Designing a minibinder against dephospho-CoA kinase

This site on Fructilactobacillus dephospho-CoA kinase mixes exposed hydrophobic side chains with charged ones, mostly on helices. A binder has to cover the greasy patches while leaving the nearby charges either paired or in water. All structures and outcomes here come from computational prediction, not measurement, and real binding may differ.

Target sequence: MTKVIALTGGIASGKSTVGKLLKDKNFDVIDLDKTVHDLENENKDVINKIVKLFGVKTTNNGKINRSQLAEIVFNDKNALKRLVRILNPFLIKEINSHTDEDVIFIEAPTLFENGLQVYVDKIIMIACDPVIQMQRLIKRNTISISKANLLMKSQWPQSVKKELSDVVIDSTNGIDELKKQVLCLLDDLR

Starting binder: MKEELKELIKETLTAEVMKKKADEYVSYMMKKYGYTKEEAENEMGLIAFDINAFFYELVKKEEN

Structure prediction before any mutation:
Amino acid sequence: MTKVIALTGGIASGKSTVGKLLKDKNFDVIDLDKTVHDLENENKDVINKIVKLFGVKTTNNGKINRSQLAEIVFNDKNALKRLVRILNPFLIKEINSHTDEDVIFIEAPTLFENGLQVYVDKIIMIACDPVIQMQRLIKRNTISISKANLLMKSQWPQSVKKELSDVVIDSTNGIDELKKQVLCLLDDLR
Amino acid sequence: MKEELKELIKETLTAEVMKKKADEYVSYMMKKYGYTKEEAENEMGLIAFDINAFFYELVKKEEN
């Protein structure tokens, strides 16, 4: 039976770097954010269901306007739940399509926020010092400190995610130290 | 975060606990109400969303 391991972490925590390293080590890594993005751009049934719930304002050129959709669900738990109801059947199918592997990884930045932990066996949290995380977010997205603070506060606190995770690795000290921690973790998996 | 909330979260929301309860729920819905596995899994995900949202609000209260 395939073991499903989630990679989660806050904004700018280094999750994609870990995912890339795992792929370089020949593990299957499913990027759930990319899966959602592809559904919103390409799946007519998903797009039509979103439009029916939230209106044509959620589209641009026949594809979902992710920024507009995010604004709608950001402050509305019931709206977010309805969106999750549309997307989750496809996410579950994507995860289940990897039946020939002993272990697969999923990148799920909103694992806890969207209740996805029911679908995984183990959780790896990529933690980062909040000051460093803020600096990375501002630099990468070219945004103000005020906007970066709002984005960081929109996610669950790292302290809670750490308590719910089976393994915590830390990206604060940069990519090389993060990679060392991943390699140690993989040695424990054998 | 208060130790009592920390323990309650660990007893409720870890992958081990949530997956065990989800498997029990999925089995019950399939047996009792004839749900397909996919239907029951999708419903369990929505239940987990509600449970997580409840605990998130408690955590936010303690941060203030």

The 64-residue binder lays its third helix along the target from Lys93 past Val118 to Trp156, while its first two helices meet the target around Gln117, Asp121 and Leu164. Each mutant is made from, and compared with, the best design so far, called the incumbent.

Glu41 to Leu with Gly45 to Leu leaves the modelled interaction about the same. Both original residues, in the third helix, hydrogen-bond through backbone to the target's Tyr119. Leu41 rests against that tyrosine instead, and Leu45 reaches the target's Asn88, Ile92 and Val118. The added packing may simply offset the lost bonds, and the starting design stays.

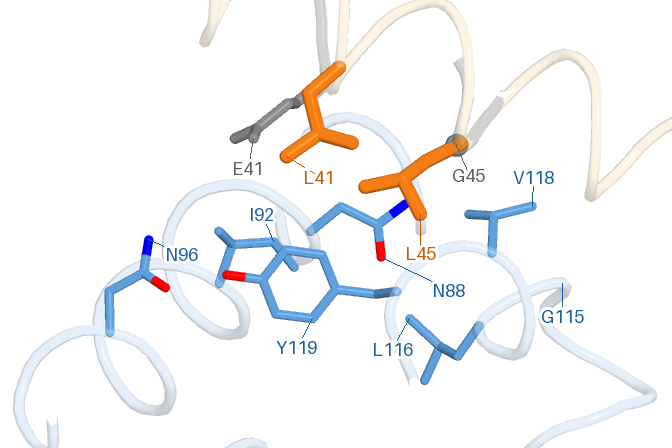
Glu41 to Leu and Gly45 to Leu near the target's Asn88, Ile92, Val118 and Tyr119, with old side chains gray, new ones orange and target residues blue. Throughout, dashed lines are the polar contacts of just the one model drawn; the discussion ignores those that don't recur across predictions.

Gly45 to Ser alone also makes little difference to the modelled interaction. Serine trades the bond to the target's Tyr119 for one to Asn88, while binder Glu38 loses its salt bridge to the target's Lys93. Position 45 appears to have room for a side chain without needing one.

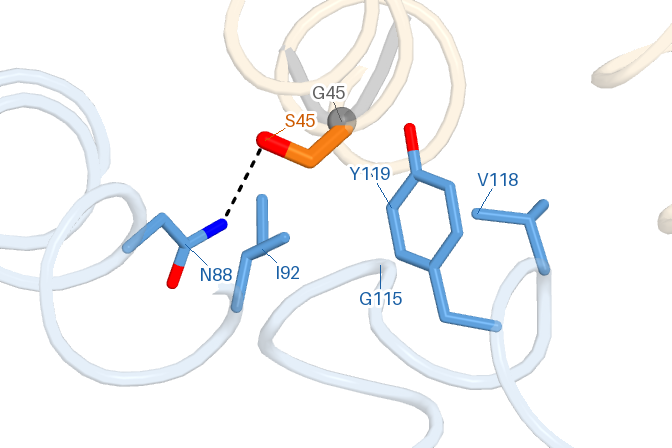
Gly45 to Ser, with the target's Asn88, Ile92 and Tyr119.

With Ala22 to Gly, the modelled interaction gets much stronger. Either residue, in the second helix, only grazes the target's Val118, so direct contact does not explain the gain. Elsewhere, binder Ala15, Lys19 and Met44 gain packing on the target's Val120, Tyr119 and Val118 respectively, although Lys19 gives up its salt bridge to Asp121. Removing the methyl group may let the helices settle better on this hydrophobic stretch. This mutant becomes the incumbent.

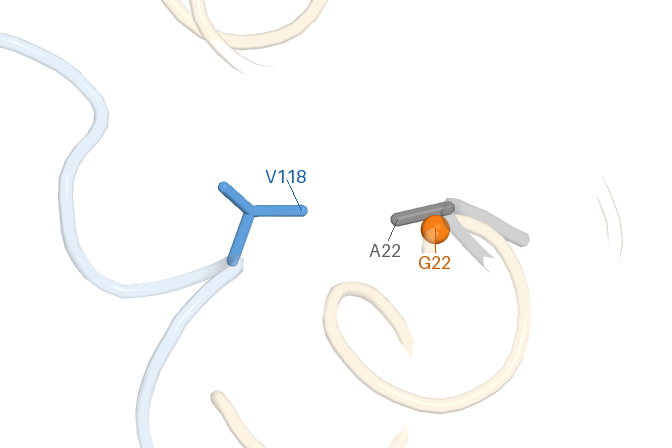
Ala22 to Gly beside the target's Val118.

Shortening Glu41 to Asp has no clear effect on the modelled interaction. Aspartate keeps the contact with the target's Ile92 and the backbone bond to Tyr119, but no longer hydrogen-bonds to Asn96. That bond seems dispensable, and the incumbent stands.

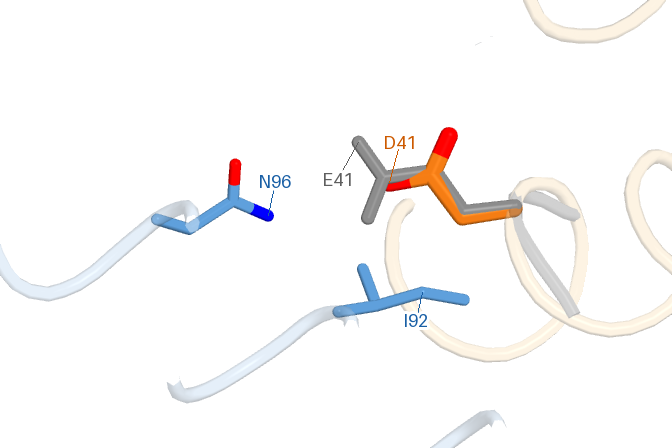
Glu41 to Asp, with the target's Ile92 and Asn96.

Asn52 to Lys makes the modelled interaction much weaker. From the third helix, asparagine hydrogen-bonds to the target's Phe112 backbone and to Gln117, beside Trp156. Lysine loses these bonds and finds the backbone of the target's Glu113 instead. A compact amide can both donate and accept hydrogen bonds, whereas lysine only donates and probably brings its charge into a poorly hydrated spot.

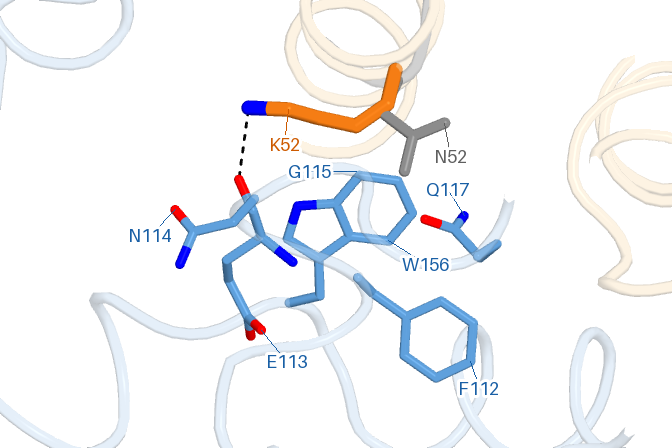
Asn52 to Lys among the target's Phe112, Glu113, Gln117 and Trp156.

When Met18 to Gln is combined with Tyr56 to Ser, the modelled interaction gets weaker. Gln18 keeps methionine's contacts with the target's Gln117 and Val118. Ser56, late in the third helix, still touches the target's Trp156 and adds a hydrogen bond to it. Both substitutions reduce nonpolar surface at the interface, so either could be responsible.

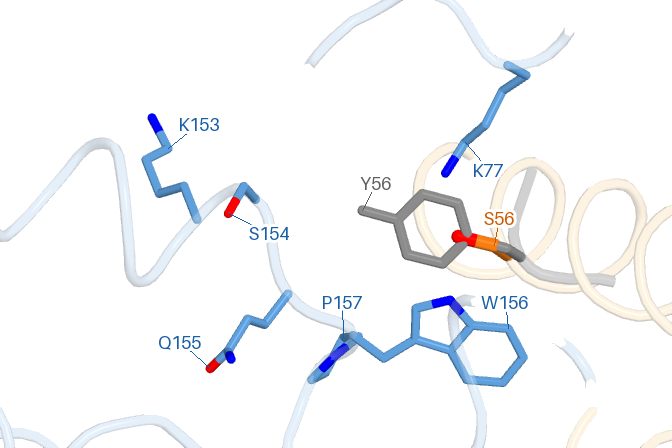
Tyr56 to Ser near the target's Trp156 and Pro157.

Met1 to Phe weakens the modelled interaction as well. The terminal methionine just brushes the target's Val160, and phenylalanine finds no lasting partner. Binder Val59 also loses contact with the target's Pro157, so the cost may be indirect.

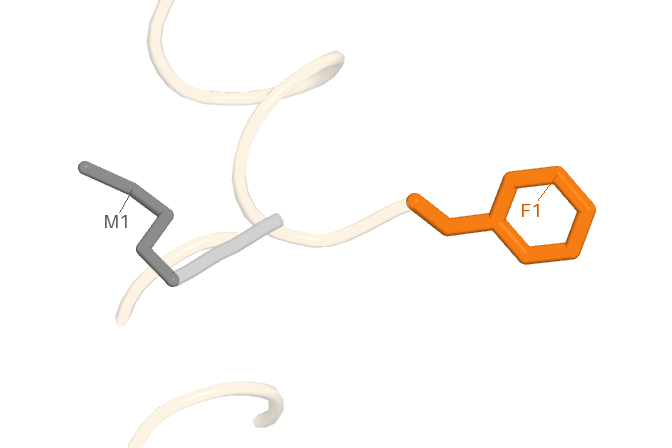
Met1 to Phe, with the old binder laid onto the new pose and no target residue close enough to draw.

Leu46 to Trp together with Tyr56 to Trp leaves the modelled interaction essentially level. Trp56 extends from the target's Trp156 to Gln155 and Pro157. Trp46 keeps leucine's contact with the target's Arg85 but not Lys81, and binder Glu43 loses its salt bridge to Arg85. Gains and losses may cancel, and neither substitution is kept.

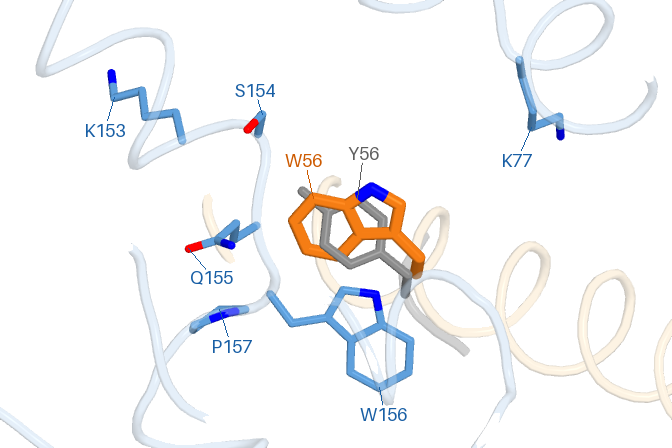
Tyr56 to Trp, with the target's Gln155, Trp156 and Pro157.

The modelled interaction gets far weaker with Thr14 to Ile and Val59 to Ala. Thr14, in the loop after the first helix, lightly touches the target's Gln117 and Leu164; isoleucine makes no stable contact, and neighbouring Leu13 loses its backbone bond to Gln117. Val59 lies against the target's Pro157 and Val160, whereas alanine scarcely reaches Val160. A disturbed loop and lost hydrophobic cover are both plausible causes.

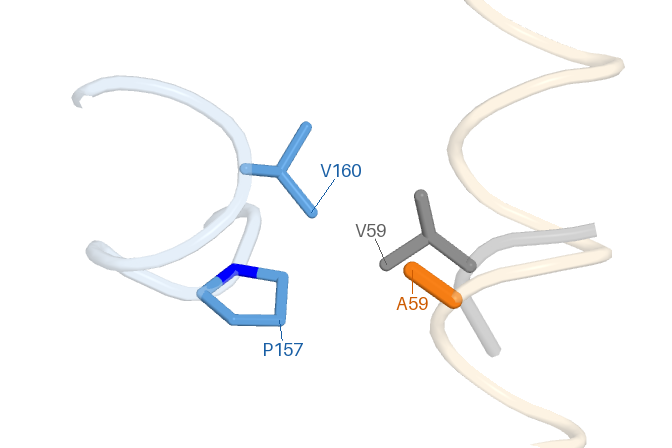
Val59 to Ala opposite the target's Pro157 and Val160.

Pairing Ala48 to Thr with Tyr56 to Ile does little to the modelled interaction. Thr48 adds the target's Gly115 to alanine's contact with Val118, and Ile56 takes over tyrosine's place on Trp156. Binder Lys19 and Met44 slip off the target's Tyr119. The pair is tolerated but not kept.

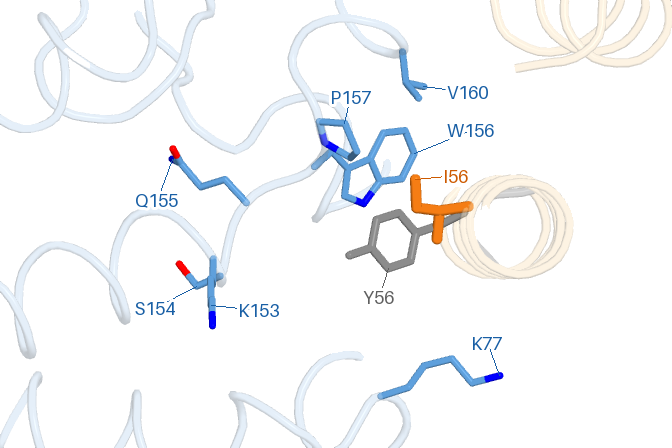
Tyr56 to Ile, with the target's Trp156, Pro157 and Val160.

For Met44 to Phe with Tyr56 to Ile, the modelled interaction is weaker. Ile56 here touches the target's Pro157 and Val160 as well as Trp156. Phe44, however, keeps only Val118 of methionine's target partners, losing Tyr119, and binder Lys19 leaves Tyr119 and Val120. Since Ile56 was tolerated before, the rigid ring at 44 is the likelier cause, though it is not tested alone.

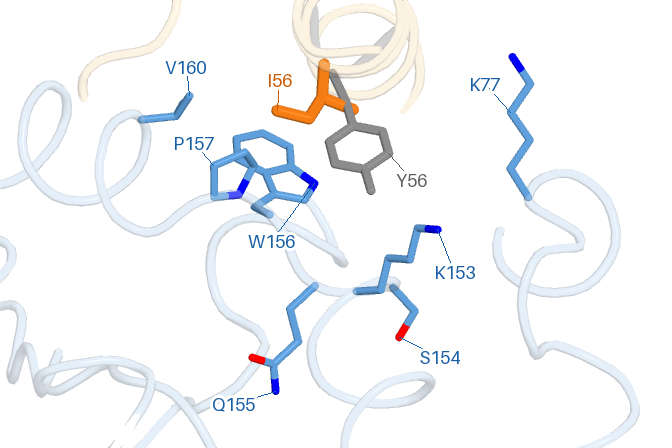
Tyr56 to Ile, shown against the target's surface from Lys153 to Val160.

Glu43 to Val plus Tyr56 to Ala gives a weaker modelled interaction. Valine cannot reproduce glutamate's salt bridge to the target's Arg85, and it is less suited to a helix. Alanine still meets the target's Trp156, but offers much less surface than tyrosine. The two effects cannot be separated here.

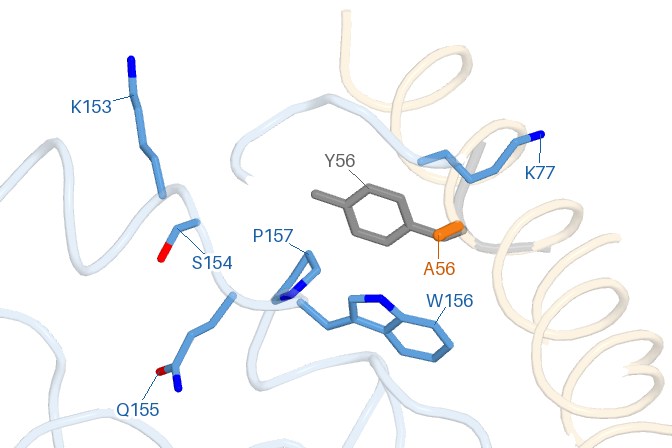
Tyr56 to Ala beside the target's Trp156.

With Glu43 to Arg and Leu46 to Glu, the modelled interaction holds roughly steady. Arg43 has no persistent target contact, but Glu46, a helical turn along, takes over the salt bridge to the target's Arg85 while giving up leucine's contact with Lys81. This basic edge seems to accept either arrangement, and the incumbent remains.

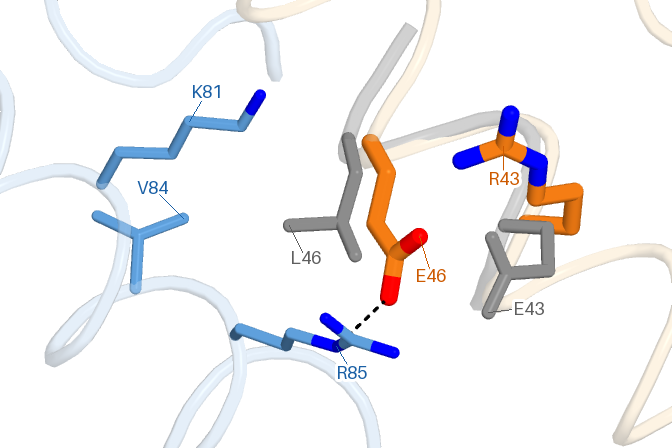
Glu43 to Arg and Leu46 to Glu, with the target's Lys81, Val84 and Arg85.

Tyr28 to Phe with Tyr56 to Ile makes the modelled interaction stronger. Position 28, in the second helix, has no regular target contact either way, so losing its hydroxyl presumably acts through the binder's own packing. Ile56 adds the target's Val160 to tyrosine's contact with Trp156, a reasonable fit for a branched nonpolar side chain. Ile56 brought no gain in its other pairings, so the credit belongs to the combination, which becomes the incumbent.

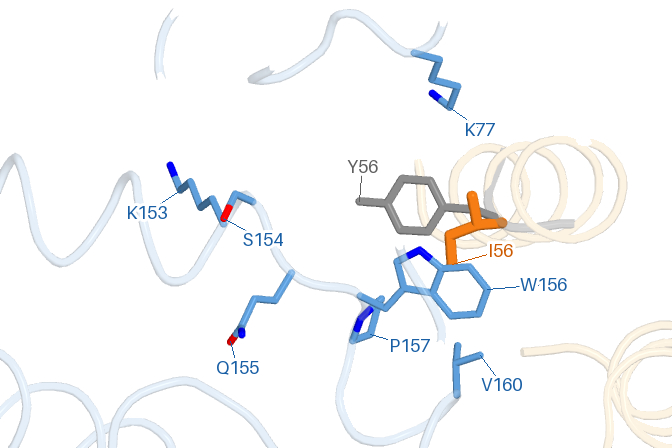
Tyr56 to Ile near the target's Trp156 and Val160.

Glu43 to Arg on its own leaves the modelled interaction about unchanged. The salt bridge to the target's Arg85 disappears, this time with no Glu46 to replace it. It probably contributes little, as is common for ion pairs exposed to water. Glu43 stays.

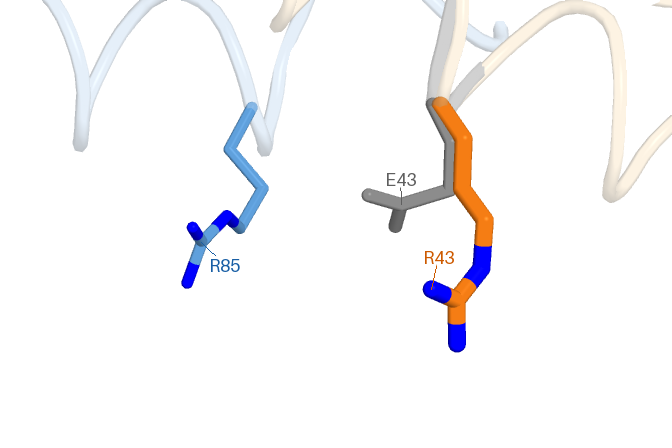
Glu43 to Arg next to the target's Arg85.

The best design carries Ala22 to Gly, Tyr28 to Phe and Tyr56 to Ile. Its modelled interaction is much stronger than that of the starting binder, and the interface is predicted with confidence.

Final binder: MKEELKELIKETLTAEVMKKKGDEYVSFMMKKYGYTKEEAENEMGLIAFDINAFFIELVKKEEN

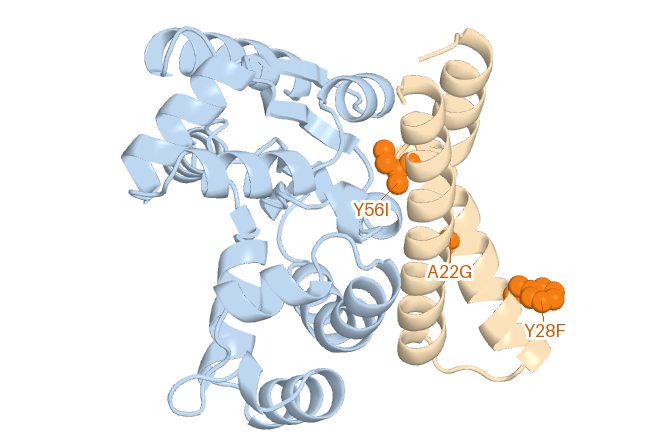
The final complex, with the target pale blue, the binder pale orange and side chains that differ from the start as orange spheres.

The predictions favor a binder that sits closely on the target's Val118 to Val120, with glycine rather than alanine at binder position 22 and nonpolar cover from Ala15, Met18 and Met44. They favor the neutral amide of Asn52, bonded to the target's Phe112 backbone and Gln117. Around the target's Trp156 and Val160, they lean toward substantial hydrophobic side chains at binder positions 56 and 59, with Ile56 doing best alongside Phe28. Binder Phe49, against the target's Leu80 and Val84, and Leu13, with its backbone bond to Gln117, also carry the modelled interface, though neither is varied.

Binder positions 41, 43, 45, 46 and 48 accept some variation, and extra contacts there bring no predicted gain. The predictions argue against lysine at 52 and phenylalanine at 1. Less certainly, because each comes paired with another substitution, they discourage shrinking 56 or 59, glutamine at 18, phenylalanine at 44, valine at 43 and isoleucine in the loop at 14.